The target is a bacterial uridine/cytidine kinase, an enzyme that phosphorylates pyrimidine nucleosides.

Target sequence: MPLLIGIAGGSASGKTTLAHGLVHELGPERVLWLLQDSYYRELGGLTLEQRALHNFDHPDAFETPLLCRHLDELLAGGEVVVPEYDYTTHLRKHTGVRCQAREFILLDGILVLHEPELRARMGLKVYMDSEPRICLQRRIDRDTVYRARTEEEVIRQFTTQVEPMYRQYVEPSKQYADIVIADGTTKEKAVQDVLRRLSQ

The binder is a nanobody, numbered sequentially along its chain.

Starting sequence: QVQLQESGGGLVQAGGSLRLSCAASGTISNIGISGWYRQAPGKQREWVAGIDFRGDIDYADFVKGRFTISRDNAKNTVFLQMNSLKPEDTAVYYCNRQVAGLTLDDSPWGKGTQVTVSS

The site spans the target's loop and helix from Ser11 to His24, the strand carrying Trp33 and Leu35, a loop around Tyr87, and a helix bearing Arg139 and Arg142. All structures and outcomes here are computed, and none has been confirmed by experiment. Each trial alters the parent, meaning the best design so far.

I need a binder at least as good as the parent. Does changing aspartate 58 to isoleucine, alanine 100 to threonine and glycine 101 to leucine clear that bar?

Prediction: No, it falls short. In the parent, Asp58 in CDR2 hydrogen-bonds to the target's Thr17, while in CDR3, Ala100 rests on the target's Leu35 and Gly101 forms a backbone hydrogen bond with its Trp33. The variant cannot be placed reliably, and no single replacement can be blamed.

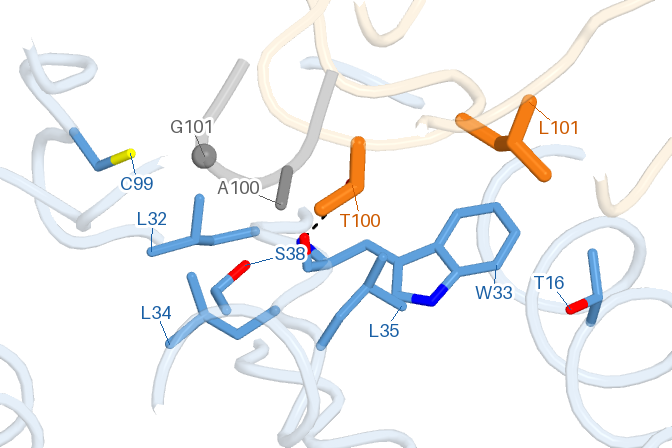
Alanine 100 to threonine and glycine 101 to leucine near the target's Trp33 and Leu35, with old side chains gray, new ones orange and target residues blue. Dashes in these pictures mark polar contacts in a single prediction; the discussion ignores those that don't recur across predictions.

Does aspartate 58 to glutamate weaken the modelled interaction?

Prediction: No, it is essentially unaffected. The longer acid keeps the hydrogen bonds to the target's Thr17 and reaches the backbone of its Gly14, but the binder's Ile28 and Asn30 lose hydrogen bonds. The parent stays.

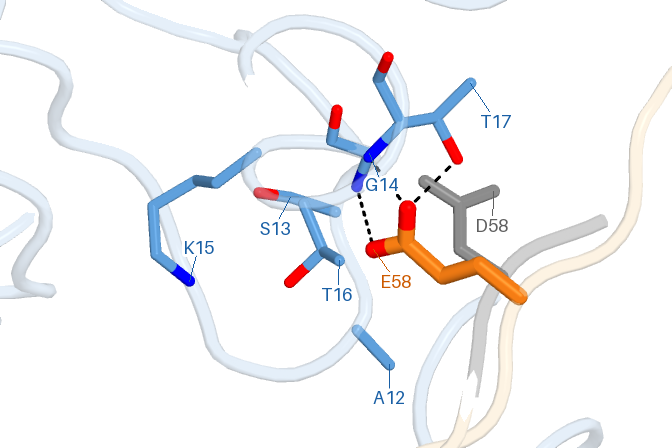
Aspartate 58 to glutamate beside the target's Gly14 to Thr17.

Is the aspartate 58 to proline variant predicted to bind more strongly?

Prediction: No, it appears to bind far more weakly, and its position on the target becomes uncertain. Proline cannot make the acid's hydrogen bonds to the target's Thr17, and its ring may also distort the binder's backbone.

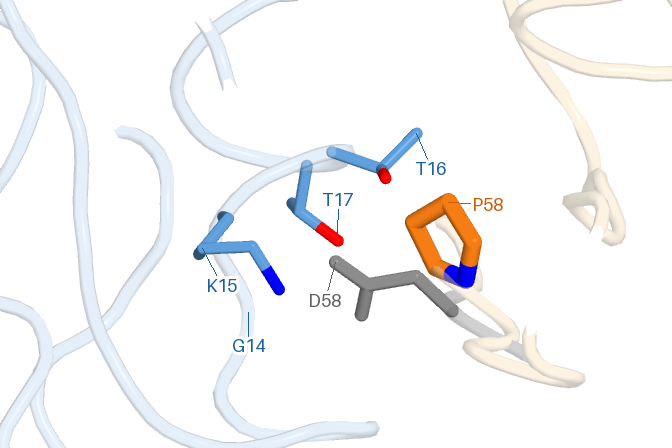
Aspartate 58 to proline beside the target's Gly14 to Thr17.

Does valine 99 to arginine, in CDR3, give a binder at least as good as the parent?

Prediction: Yes, it matches it. Nonpolar contact with the target's Val97 gives way to a salt bridge with its Glu84. With hydrogen bonds both gained and lost elsewhere, the exchange brings no clear benefit, and valine is kept.

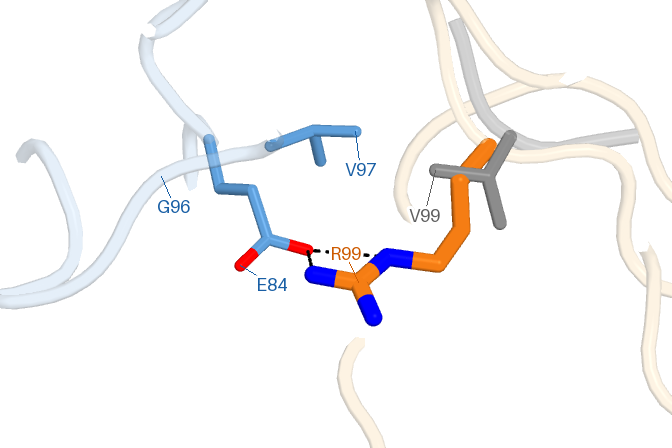
Valine 99 to arginine near the target's Glu84 and Val97.

Is the interaction expected to weaken on changing valine 99 to proline?

Prediction: No, it is essentially unchanged. Proline gives up the contact with the target's Val97 and finds no lasting partner, which suggests that this position contributes little. The parent stands.

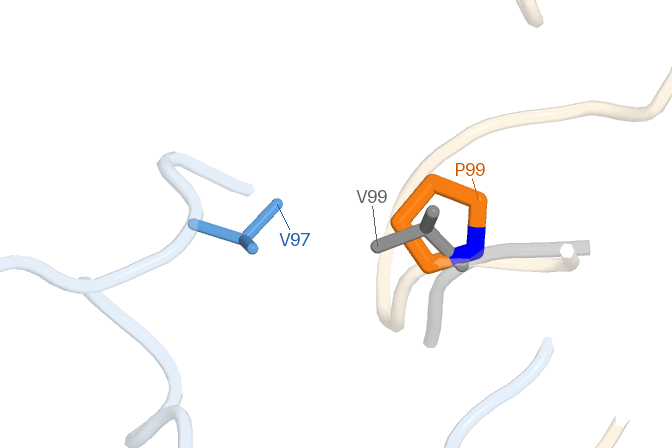
Valine 99 to proline near the target's Val97.

Does alanine 100 to leucine strengthen predicted binding?

Prediction: No, binding appears much weaker. Alanine's methyl group sits against the target's Leu35, whereas the leucine variant has no dependable placement. The space may be too tight for a larger, branched side chain.

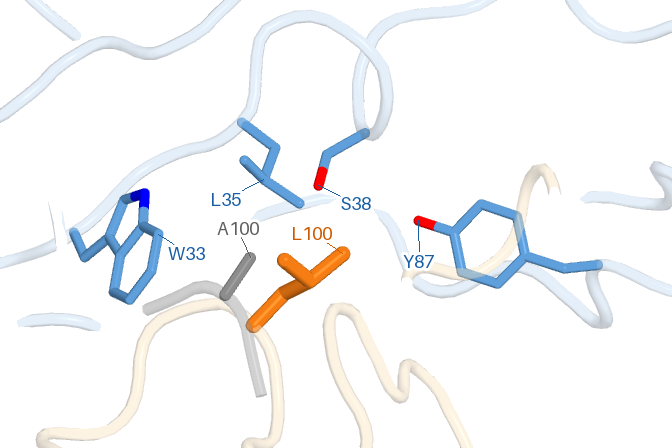
Alanine 100 to leucine near the target's Trp33, Leu35 and Ser38.

Does phenylalanine 53 to histidine, in CDR2, at least equal the parent?

Prediction: Yes, and it surpasses it by a wide margin, becoming the new parent. Histidine keeps phenylalanine's contacts with the target's Asp37 and Tyr87 and adds a hydrogen bond to Asp37, while its backbone bonds to the target's Arg147. A ring that can donate a hydrogen bond probably suits the neighbouring acid better than a nonpolar one.

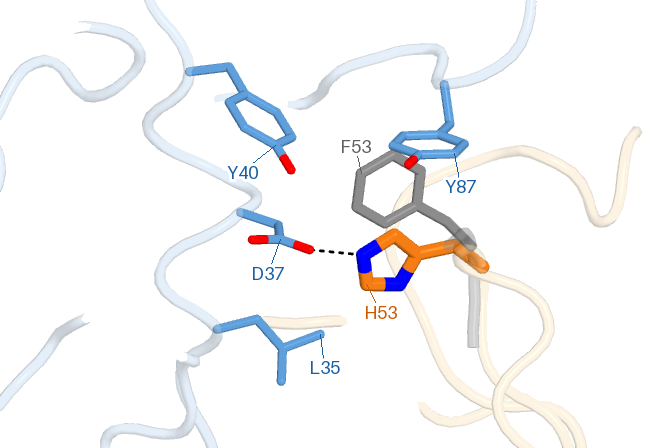
Phenylalanine 53 to histidine beside the target's Asp37 and Tyr87.

Does leucine 102 to glycine, in CDR3, loosen the computed interaction?

Prediction: Yes, it weakens it. Glycine forms a backbone hydrogen bond with the target's Trp33, but leucine's contact with the target's Val97 disappears, as do those of the binder's Ile31 with the target's Leu35 and Tyr87. The new bond apparently cannot repay the lost packing, and leucine stays.

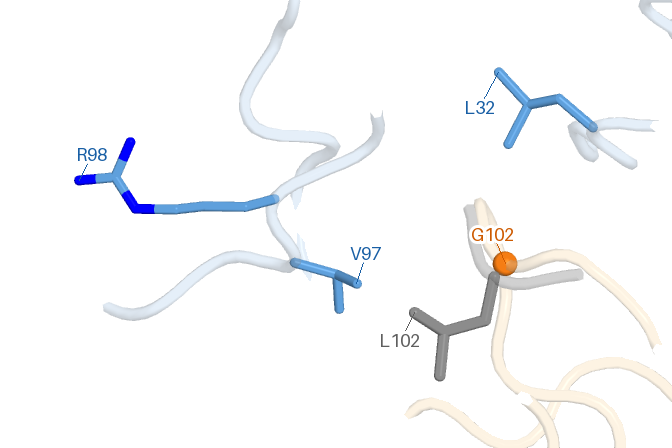
Leucine 102 to glycine near the target's Leu32, Val97 and Arg98.

Is the asparagine 30 to serine variant, altered in CDR1, predicted to bind more strongly?

Prediction: No, it appears comparable. Asparagine only grazes the target's loop here. Serine makes a backbone hydrogen bond with the target's Tyr85 and leans on its Tyr87, but the binder's Ile31 and His53 lose touch with Tyr87. The parent is unchanged.

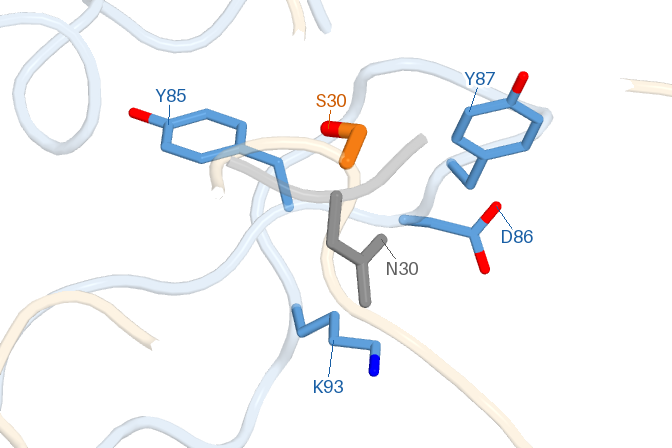
Asparagine 30 to serine beside the target's Tyr85, Tyr87 and Lys93.

With His53 now in the binder, does alanine 100 to leucine hold level with the parent?

Prediction: No, it falls far short. Leucine touches the target's Leu35, as alanine does, but the binder's Ile31 loses its contacts with the target's Leu35, Tyr85 and Tyr87. The extra bulk seems to crowd CDR1 out of place.

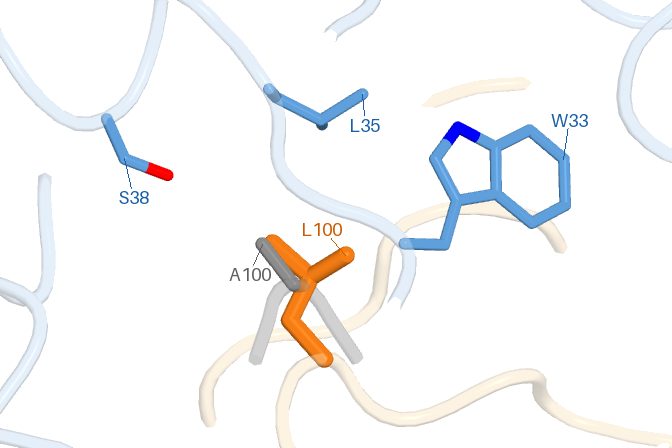
Alanine 100 to leucine among the target's Trp33, Leu35 and Ser38.

Do aspartate 58 to glutamate, glutamine 98 to histidine and aspartate 105 to asparagine together weaken the modelled interaction?

Prediction: No, the interaction tightens, and this becomes the parent. Glu58 extends its hydrogen bonding from the target's Thr17 to the backbone of Gly14, Lys15 and Thr16, a kinase loop of the kind that normally cradles phosphate. In CDR3, His98 keeps glutamine's contact with the target's Trp33 and adds a bond to its backbone. Asn105 stays against the target's Pro28 while removing a negative charge near its Glu29. The credit cannot be divided, and glutamate alone was neutral in an earlier parent.

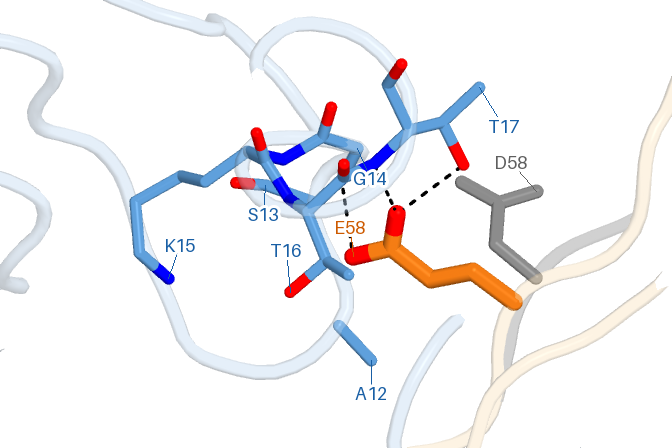
Aspartate 58 to glutamate along the target's Ala12 to Thr17.

Is stronger binding predicted for glutamate 58 to tyrosine, tyrosine 59 to serine and leucine 102 to methionine combined?

Prediction: No, binding appears weaker, so the parent remains. Tyr58 lies against the target's Thr16, Thr17 and His20 without the acid's hydrogen bonds. Ser59 loses tyrosine's contact with the target's Arg142, while Met102 preserves the one with its Val97. The CDR2 losses are plausible causes, though neither is isolated.

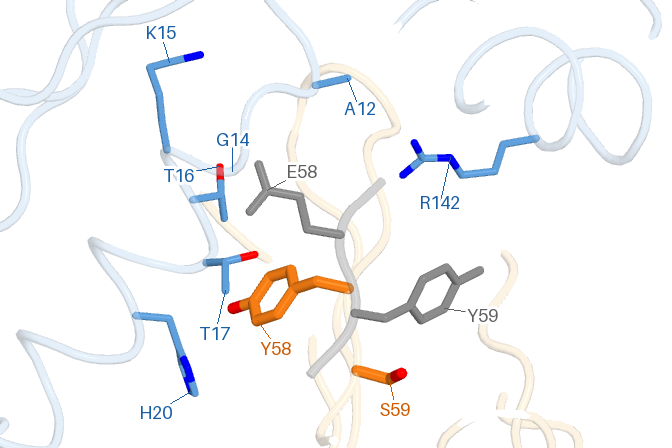
Glutamate 58 to tyrosine and tyrosine 59 to serine near the target's Thr16, Thr17, His20 and Arg142.

Does isoleucine 33 to glutamate, in CDR1, meet the standard the parent sets?

Prediction: Yes, it matches it, though it is not carried forward. Glutamate still touches the target's Thr16 and Trp33, and trades contact with its Leu35 for a hydrogen bond to its His20. This spot seems to accept either nonpolar or polar chemistry.

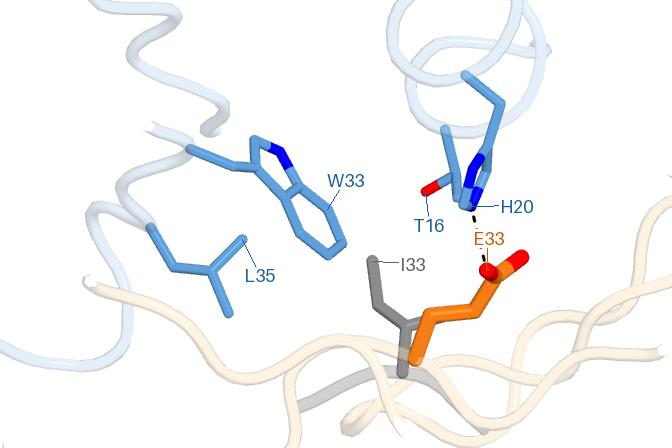
Isoleucine 33 to glutamate among the target's Thr16, His20, Trp33 and Leu35.

Does alanine 100 to proline weaken the computed interaction?

Prediction: No, it tightens, making this the new parent. Proline rests on the target's Leu35 just as alanine does, and the binder's Gly101 even loses its backbone bond to the target's Trp33, so the contacts do not explain the gain. The compact ring may stiffen CDR3 in a useful shape without crowding its neighbours.

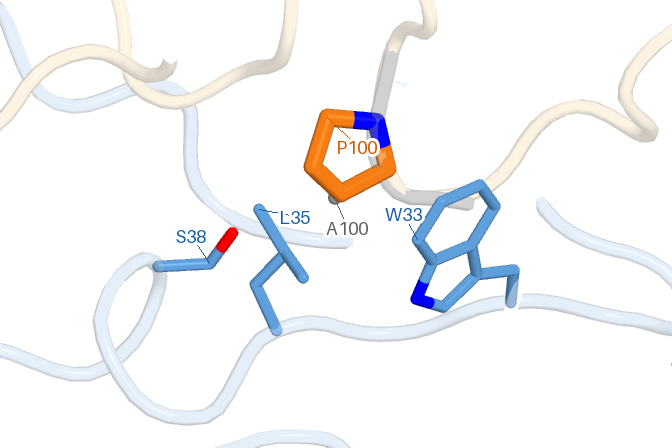
Alanine 100 to proline near the target's Trp33, Leu35 and Ser38.

Is the proline 100 to tyrosine variant expected to bind more strongly?

Prediction: No, it appears to bind far more weakly, and proline stays. Tyrosine touches the target's Trp33 as well as Leu35, but the binder shifts, and its Ser29 loses hold of the target's Asp86, Tyr87 and Thr88. As with leucine, bulk here seems to disturb CDR1.

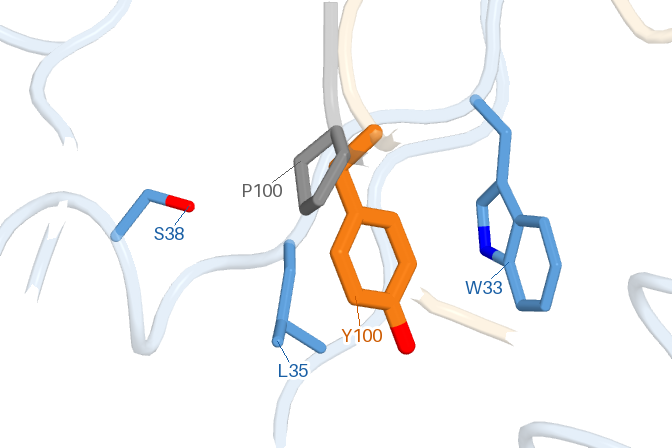
Proline 100 to tyrosine near the target's Trp33, Leu35 and Ser38.

Is the aspartate 56 to tyrosine variant, altered in CDR2, at least as good as the parent?

Prediction: Yes, it is on a par, and the parent is retained. Tyrosine keeps contact with the target's Ser11 and Ala12, loses the hydrogen bond to Ser11, and swaps the salt bridge with the target's Arg139 for a hydrogen bond and packing. A negative charge seems optional here.

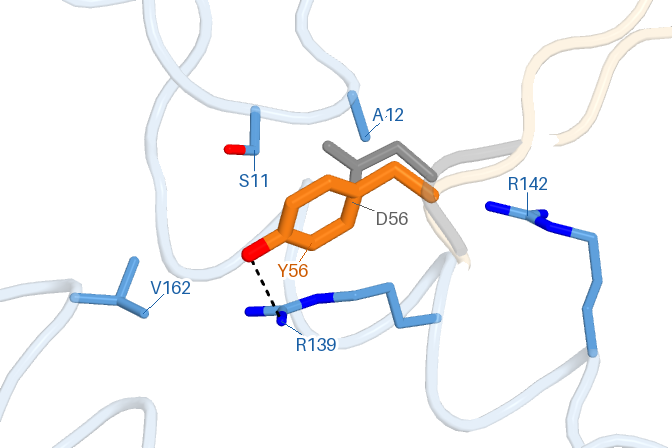
Aspartate 56 to tyrosine beside the target's Ser11, Ala12 and Arg139.

The best design overall carries phenylalanine 53 to histidine, aspartate 58 to glutamate, glutamine 98 to histidine, alanine 100 to proline and aspartate 105 to asparagine. It is predicted to bind far better than the starting nanobody, with a confidently modelled interface.

Final sequence: QVQLQESGGGLVQAGGSLRLSCAASGTISNIGISGWYRQAPGKQREWVAGIDHRGDIEYADFVKGRFTISRDNAKNTVFLQMNSLKPEDTAVYYCNRHVPGLTLNDSPWGKGTQVTVSS

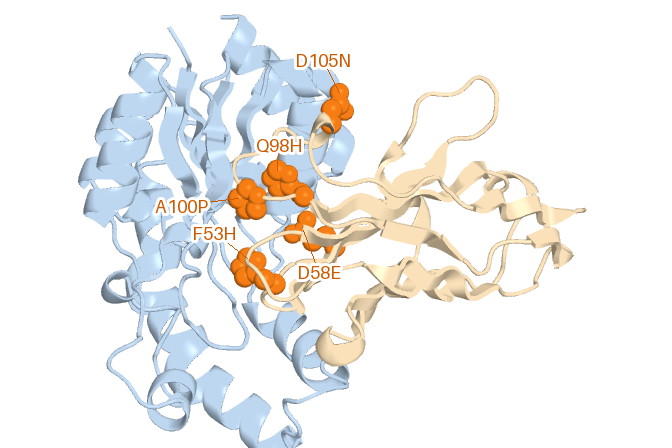
The final complex, with the target pale blue, the binder pale orange and side chains that differ from the start as orange spheres.

What does this target want from a binder? The predictions favor a hydrogen-bonding ring, histidine, at binder position 53 against the target's Asp37 and Tyr87, and an acid at 58 facing the target's Gly14 to Thr17. They favor a compact residue at 100 on the target's Leu35, proline above alanine, and a nonpolar side chain such as leucine at 102 against its Val97. His98 and Asn105 are supported only as a group with Glu58.

The modelled interface also rests on the binder's Ile31, nestled among the target's Leu35, Tyr85 and Tyr87, and its Arg54, paired with the target's Asp37 and Asp57, although neither was varied. Binder positions 30, 33, 56 and 99 tolerate the replacements tried. The predictions argue against proline at 58, glycine at 102, and bulky residues such as leucine or tyrosine at 100.